The target is a 6-phosphogluconate dehydrogenase NADP-binding domain-containing protein from Rhodobacterales.

Target sequence: MRIGFIGLGTLGGAAALNLIKGGNQLAICDLDSERTKEHLALGATWANTPANAAKDAEIVFTMVFGP

Starting nanobody, numbered sequentially along the chain: QVQLQESGGGLVQPGGSLRLSCAASGDLSNIFGVGWYRQAPGHQRELVAVKFVFGDPFYTESVKGRFTISRDNARKMVYLQMNSLKPEDTAVYYCNALKINSSGRRYTLYLYWGQGTQVTVSS

Predicted structure:
């Protein structure tokens, strides 16, 4: 499945890795590219904007730290 | 909404073990993962461990091999087994629930927090 993932952080990064390892193609948008080295090594693509992460995605995940 | 109550914190000597428990109640729908954060004095909260509904658990590097997160769905409990404790593990530990909402093709992950339980590792 093609998935856009916006807002990694440590928690979002862990979620995204599990999705990649589950056989999904991720386009990842985050403020810090250093957090994405493992994701990219496993075949994820970097998106420079949230719109680009969503562009060809079947679903889009957004991480929001709660109230 | 989901409510989380931690227990099992306390004072323990370096090298000791402690098991934290978290009772989950209220709205338990749409849980995507469960986890633990901690906050030491003068520091920001940091992720310790998370167990998603799929895949392997994540652990922050400083606790790998020492801490184990587990979940008992029947009892609505989340656990953190902490072995080989060190003074730097001293912190308030918060249980978390990660819930997922969907609207069309957009999925939003929300993090909910318990009240916290103090763990002190000291001679």
């Amino acid at each position: 499945m093609r998935i856009g993932f916006i807002g990694l952080g440590t928690l979002g990064g862990a979620a995204a890795l599990n999705l990649i390892k589950g056989g999904n193609q991720l386009a990842i948008c985050d403020l810090d590219s250093e957090r994405t080295k493992e994701h990219l090594a496993l075949g994820a693509t970097w998106a420079n904007t949230p719109a680009n992460a969503a562009k060809d995605a079947e679903i889009v995940f957004t991480m929001v730290f709660g109230p | 909404q989901v409510q989380l109550q931690e227990s099992g914190g306390g004072l323990v000597q370096p090298g000791g073990s402690l098991r934290l428990s978290c009772a989950a109640s209220g709205d338990l729908s749409n849980i995507f993962g469960v986890g633990w954060y901690r906050q030491a004095p003068g520091h920001q909260r940091e992720l310790v461990a998370v167990k998603f509904v799929f895949g392997d658990p994540f652990y922050t590097e400083s606790v790998k091999g020492r801490f184990t997160i587990s979940r008992d769905n029947a009892r609505k409990m989340v656990y953190l087994q902490m072995n080989s404790l060190k003074p730097e593990d001293t912190a308030v530990y918060y249980c978390n629930a990660l819930k997922i909402n969907s609207s069309g093709r957009r999925y939003t992950l929300y993090l909910y927090w318990g009240q916290g339980t103090q763990v002190t590792v000291s001679s």

All structures and outcomes here are computed predictions, and none has been measured.

## Step 1: positions 50, 109 and 112

With Val50→Ile, Leu109→Asp and Tyr112→Ser, the nanobody is a far poorer predicted binder, and the model cannot place it reliably. In the starting design, Val50 in CDR2 touches target Leu11, while Tyr112 in CDR3 only grazes target Pro67. Leu109 lies against target Phe61 and Met63 and forms backbone hydrogen bonds with Thr62 and Val64. Putting a charge on that oily surface is the likeliest problem, though the changes are not separated.

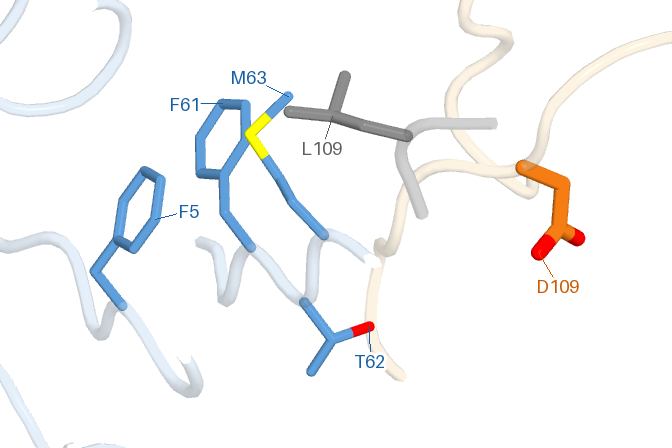
Leu109→Asp near target Phe61, Thr62 and Met63, with the old side chain gray, the new one orange and target residues blue. Only one of the repeated predictions is pictured each time, with dashes for its possible hydrogen bonds; the text follows the consensus of the predictions, so the two can differ.

## Step 2: positions 52, 54 and 106

Phe52→Tyr, Phe54→Trp and Arg106→Tyr make predicted affinity much lower. No dependable complex emerges. The original CDR2 phenylalanines cover a target helix, Phe52 at Leu11, Ala14 and Ala15, and Phe54 at Asn18 and Leu19. An added hydroxyl or a larger ring may fit poorly there. Arg106 in CDR3 has little contact to lose.

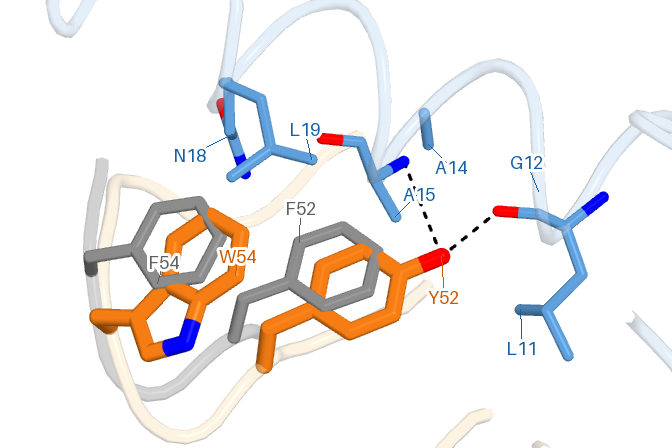
Phe52→Tyr and Phe54→Trp beside target Leu11, Ala14, Ala15, Asn18 and Leu19.

## Step 3: positions 58, 106 and 107

After Phe58→Glu, Arg106→Pro and Tyr107→Gly, the modelled interface deteriorates sharply. The binding position becomes uncertain. Phe58 in CDR2 normally rests on target Thr10 and Ala14, and Tyr107 covers target Ile59 and Phe61 while its backbone pairs with Val60 and Thr62. Both rings are gone, and proline next to flexible glycine could disrupt the strand-like pairing of CDR3.

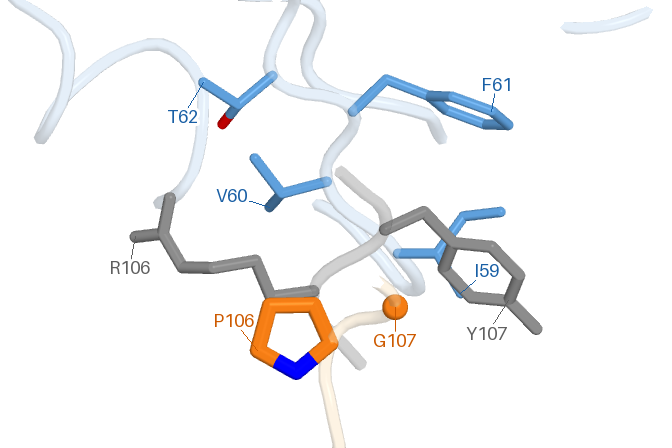
Tyr107→Gly and Arg106→Pro laid onto the earlier design's pose, near target Ile59, Val60, Phe61 and Thr62.

## Step 4: positions 58, 101 and 111

The predicted effect of Phe58→Tyr, Asn101→Leu and Leu111→Gly is strongly negative. The model finds no convincing arrangement. Asn101 in CDR3 has no regular partner on the target, whereas Leu111 touches target Leu11 and Phe65 and hydrogen-bonds to the Gly66 backbone. Glycine removes that hydrophobic side chain and loosens the loop, a plausible cause of the loss.

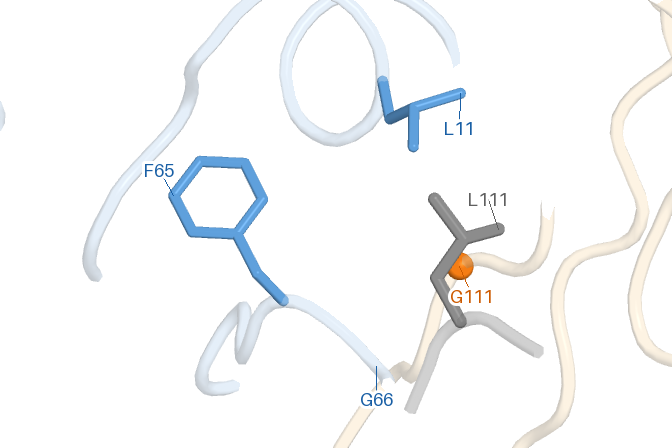
Leu111→Gly near target Leu11, Phe65 and Gly66.

## Step 5: positions 32, 58 and 98

Phe32→Val, Phe58→Tyr and Leu98→Val leave predicted affinity about the same. Val32 in CDR1 no longer reaches target Phe61, Tyr58 keeps Ala14 but not Thr10, and Val98 in CDR3 keeps Leu11 but not Met63. The binder's Phe54 gains contact with target Ala15 and loses its backbone hydrogen bond to Asn18. The lost contacts appear dispensable or compensated, and the starting design remains the current lead.

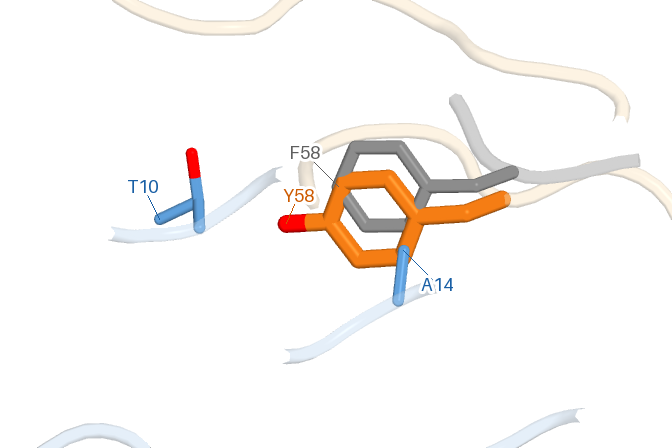
Phe58→Tyr beside target Thr10 and Ala14.

## Step 6: positions 52 and 54

A nanobody with Phe52→Val and Phe54→Gly is much less likely to bind, by the model. It has no well-defined placement. Both changes strip rings from the target helix running from Leu11 to Leu19, which suggests that at least one of these large side chains is needed.

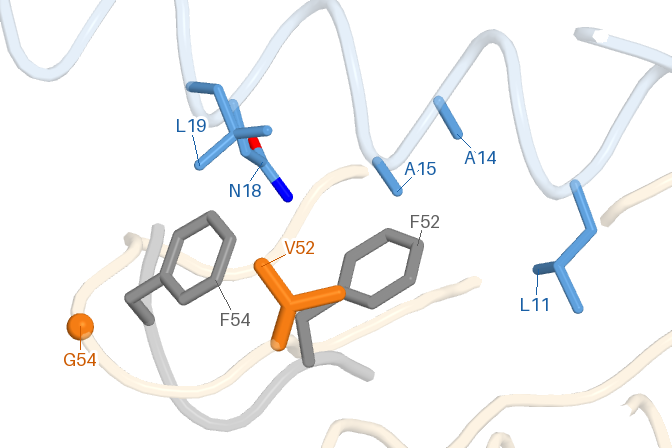
Phe52→Val and Phe54→Gly near target Leu11, Ala14, Ala15, Asn18 and Leu19.

## Step 7: positions 106 and 109

Arg106→Tyr with Leu109→Thr gives a poorer predicted binder. Its position on the target is unresolved. Threonine suits strands, but it is shorter and more polar than leucine and probably covers target Phe61 and Met63 less well. Tyr106, replacing an arginine that only skims target Val60 and Thr62, may also contribute.

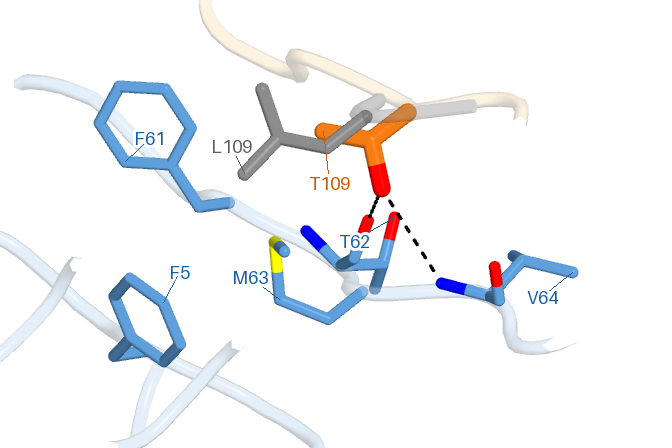
Leu109→Thr near target Phe61, Thr62, Met63 and Val64.

## Step 8: positions 106 and 107

With Arg106→Trp and Tyr107→His, the modelled interface improves. Trp106 settles against target Ala54, Val60 and Thr62, where arginine made little contact. His107 retains tyrosine's contacts with target Ile59 and Phe61 and the backbone bonds, although the binder's Ile100 leaves Phe61. The broad indole ring probably supplies the gain by burying more surface, but neither change is tested alone. Both enter the current lead.

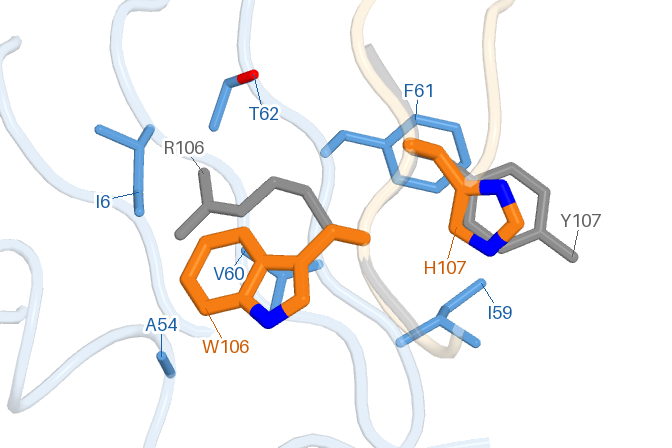
Tyr107→His and Arg106→Trp near target Ala54, Ile59, Val60, Phe61 and Thr62.

## Step 9: positions 58 and 111

Predicted affinity is lower with Phe58→Tyr and Leu111→Val. Tyr58 touches target Ala14 but loses Thr10. The shorter Val111 keeps target Phe65 and the backbone bond to Val64, giving up Leu11 and the bond to Gly66. Thinner contact at both sites could account for the decline.

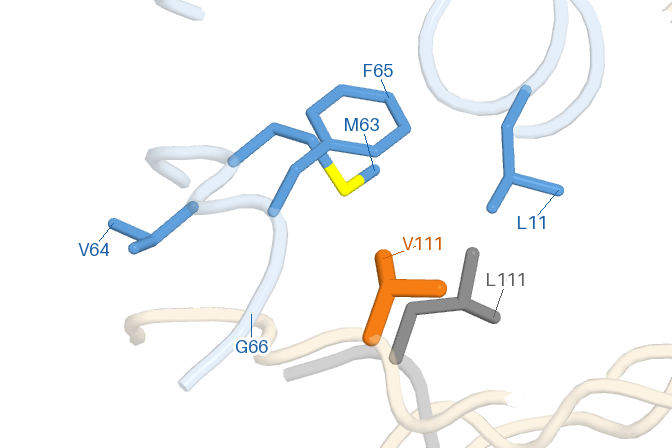
Leu111→Val near target Leu11, Val64, Phe65 and Gly66.

## Step 10: positions 107 and 111

His107→Ile and Leu111→Val have a large negative predicted effect. Yet Ile107 still covers target Ile59 and Phe61, Val111 still touches Leu11 and Phe65, and both keep their backbone bonds. The binder's Trp113 gains target Phe65, while its Arg105 loses Glu58. These modest shifts do not explain so large a drop.

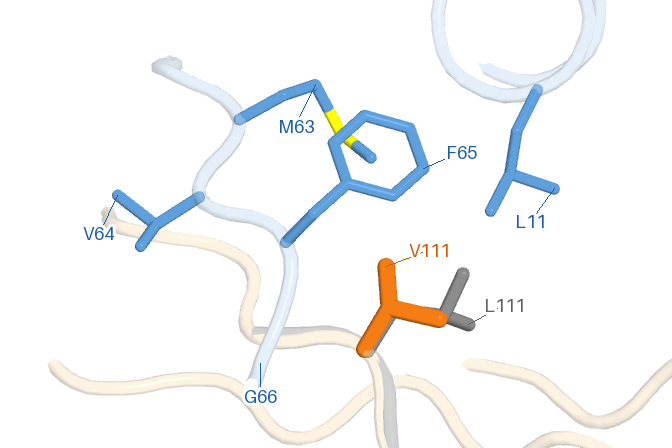
Leu111→Val beside target Leu11, Met63, Val64, Phe65 and Gly66.

## Step 11: positions 58, 107 and 111

Combining Phe58→Tyr, His107→Ile and Leu111→Val yields a far poorer predicted binder than the current lead. Ile107 and Val111 preserve the old contacts, while Tyr58 loses target Thr10. Framework residues Tyr37 and Trp113 gain target Leu11 and Phe65 respectively, and the binder's Leu98 and Arg105 lose Met63 and Glu58. Tyr58 does not rescue the pair from step 10, and the contacts again give no clear cause.

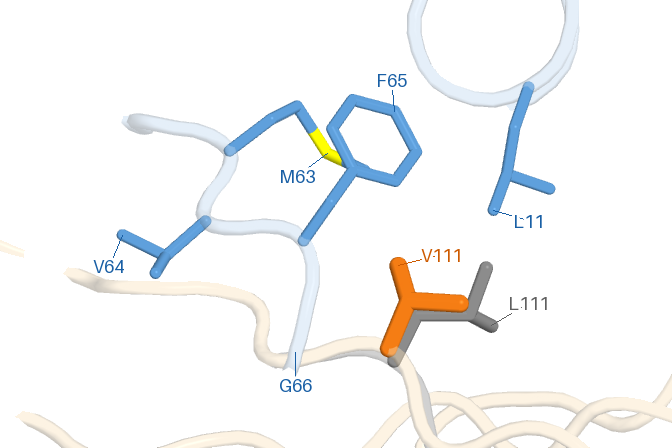
Leu111→Val with target Leu11, Val64, Phe65 and Gly66.

## Step 12: positions 52, 55 and 110

Phe52→Gly, Gly55→Ser and Tyr110→Val make binding much less likely, by the model. No trustworthy complex forms. Gly52 has no side chain to cover target Leu11, Ala14 and Ala15, and Val110 replaces a ring lying on target Val64. Gly55 only brushes target Asn18, but serine could strain the CDR2 turn. Any of these might matter.

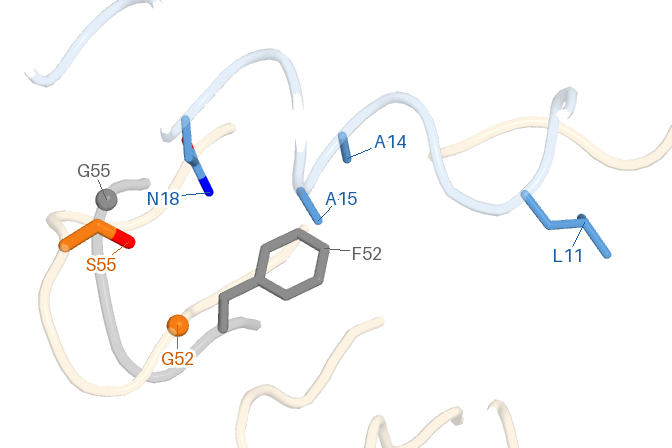
Phe52→Gly and Gly55→Ser near target Leu11, Ala14, Ala15 and Asn18.

## Step 13: positions 58 and 107

The modelled interface deteriorates with Phe58→Tyr and His107→Ile. Tyr58 retains both target Thr10 and Ala14 this time, and Ile107 keeps histidine's partners. The only contact lost is between the binder's unchanged Leu111 and target Phe65. That hints at a shift along CDR3, but leaves the cause uncertain.

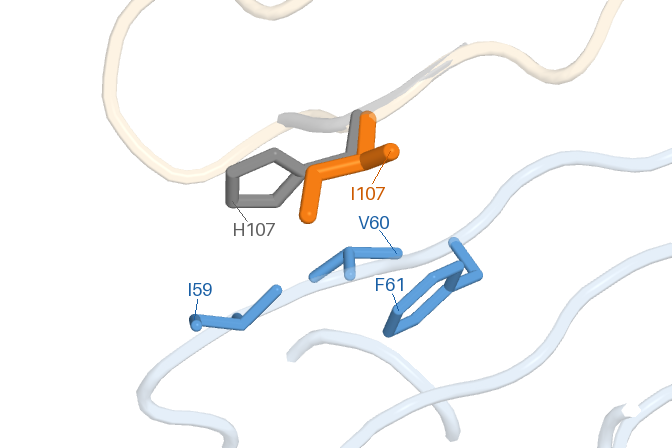
His107→Ile beside target Ile59, Val60 and Phe61.

## Step 14: positions 52, 111 and 112

Phe52→Leu, Leu111→Ile and Tyr112→Trp bring a much lower predicted affinity. Leu52 trades target Leu11 and Ala14 for Asn18, keeping Ala15. Ile111 adds target Met63 but loses the backbone bonds to Val64 and Gly66, and Trp112 lets go of Pro67. The binder's Tyr37 gains hydrogen bonds to target Thr10 and Leu11, while Leu47 loses Leu11 and Phe54 its bond to Asn18. The broken backbone pairing probably outweighs the gains.

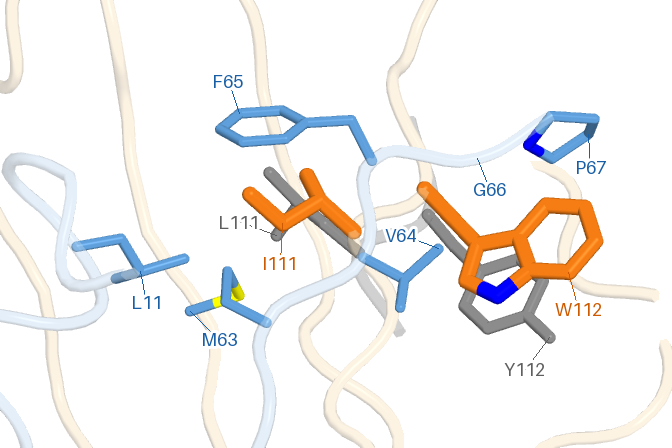
Leu111→Ile and Tyr112→Trp near target Leu11, Met63, Val64, Phe65, Gly66 and Pro67.

## Step 15: positions 101, 107 and 111

Asn101→Leu, His107→Ile and Leu111→Val produce a better predicted binder, and all three join the current lead. Ile107 keeps target Ile59 and Phe61, Val111 keeps Phe65 but loses Leu11, and their backbone bonds hold. Along the target helix, the binder's Phe32 replaces Phe54 at Leu19, Tyr37 gains Leu11, Phe52 moves from Leu11 to Asn18, and Asp56 loses its backbone bond to Asn18.

Only Leu101 distinguishes this design from step 10, so it makes the difference in this background. Like the asparagine it replaces, it has no consistent target contact, so it may act by shaping CDR3.

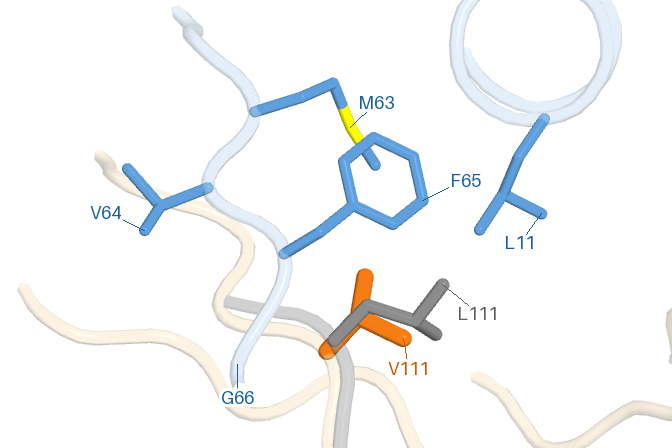
Leu111→Val shown against target Leu11, Met63, Val64, Phe65 and Gly66.

## Step 16: positions 106 and 107

For Trp106→Ile and Ile107→His, the predicted effect is negative. Trp106 spans target Ile6, Ala54 and Val60, whereas isoleucine reaches only Val60. His107 keeps the same partners as Ile107, and the binder's Leu109 gains target Phe5. The smaller footprint at 106 is the likelier cause, consistent with step 8.

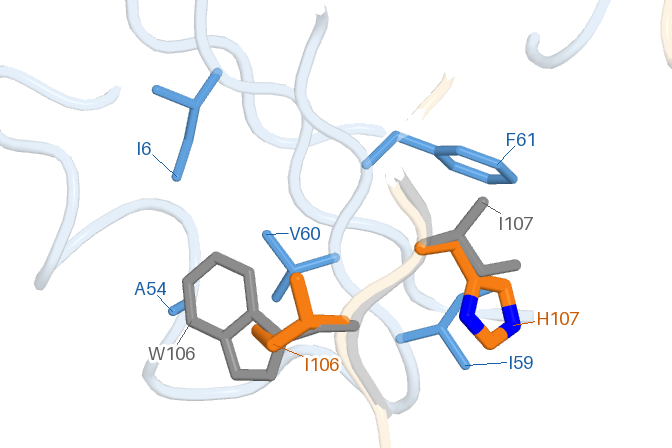
Ile107→His and Trp106→Ile near target Ile6, Ala54, Ile59, Val60 and Phe61.

## Step 17: positions 32, 55 and 105

With Phe32→Ser, Gly55→Asp and Arg105→Gln, the nanobody is far less likely to bind, by the model. Its placement is unreliable. In the current lead, Arg105 hydrogen-bonds to the backbone of target Ala54 and Ala57, which the shorter, neutral glutamine may not reach. Ser32 also removes a ring from target Leu19, and Asp55 adds charge and stiffness to CDR2, so no single cause can be assigned.

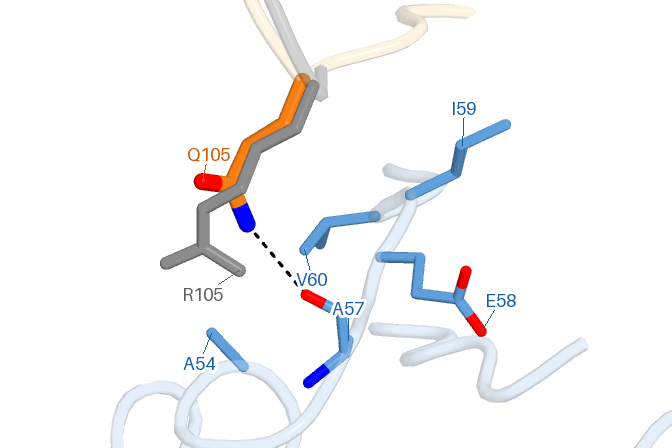
Arg105→Gln near target Ala54, Ala57, Glu58 and Val60.

## Step 18: positions 98, 107 and 110

Leu98→Met, Ile107→Thr and Tyr110→Arg have a strongly negative predicted effect. The model cannot settle on a complex. The replaced residues meet largely nonpolar target surface: Leu98 at Leu11, Ile107 at Ile59 and Phe61, and Tyr110 at Val64 and Gly66. Polar threonine and charged arginine seem worse matches than methionine, though this step cannot separate them.

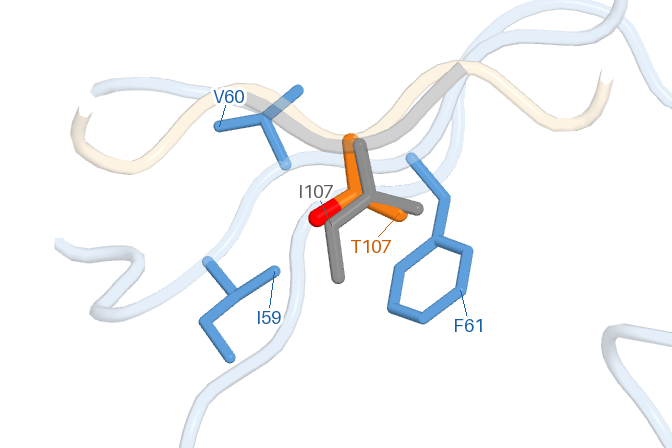
Ile107→Thr beside target Ile59, Val60 and Phe61.

## The final design and the target's preferences

The best design comes from step 15 and carries Asn101→Leu, Arg106→Trp, Tyr107→Ile and Leu111→Val. It is a far better predicted binder than the start, with a confidently modelled interface.

Final sequence: QVQLQESGGGLVQPGGSLRLSCAASGDLSNIFGVGWYRQAPGHQRELVAVKFVFGDPFYTESVKGRFTISRDNARKMVYLQMNSLKPEDTAVYYCNALKILSSGRWITLYVYWGQGTQVTVSS

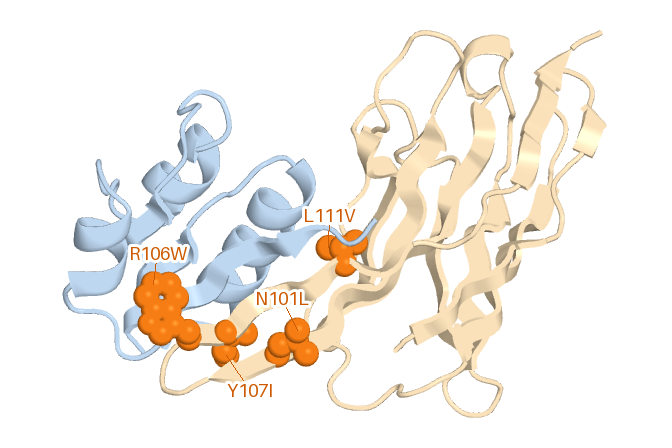
The final complex, with the target pale blue, the binder pale orange and the side chains that differ from the start as orange spheres.

The predictions favor a CDR3 that pairs like a strand with the target, through backbone bonds from binder positions 105, 107, 109 and 111 to target Val60, Thr62, Val64 and Gly66. Along it, they favor arginine at 105 to reach the backbone of target Ala54 and Ala57, a large tryptophan at 106 over Ile6, Ala54 and Val60, and leucine at 109 over Phe61 and Met63. Position 107 accepts a ring or isoleucine, and 111 leucine or valine, depending on context. Ile107 and Val111 succeed together only alongside Leu101, which sits outside the contact surface.

Against the target helix, the predictions favor keeping the binder's Phe52 and Phe54, with Leu47, Val50 and Leu98 around target Leu11. Tyrosine at 58 shows no advantage over phenylalanine. The changes to avoid, all judged in combinations, are replacing Phe52, Phe54 or Gly55, putting glycine or proline in the paired stretch of CDR3, and placing threonine or a charge at 107, 109 or 110.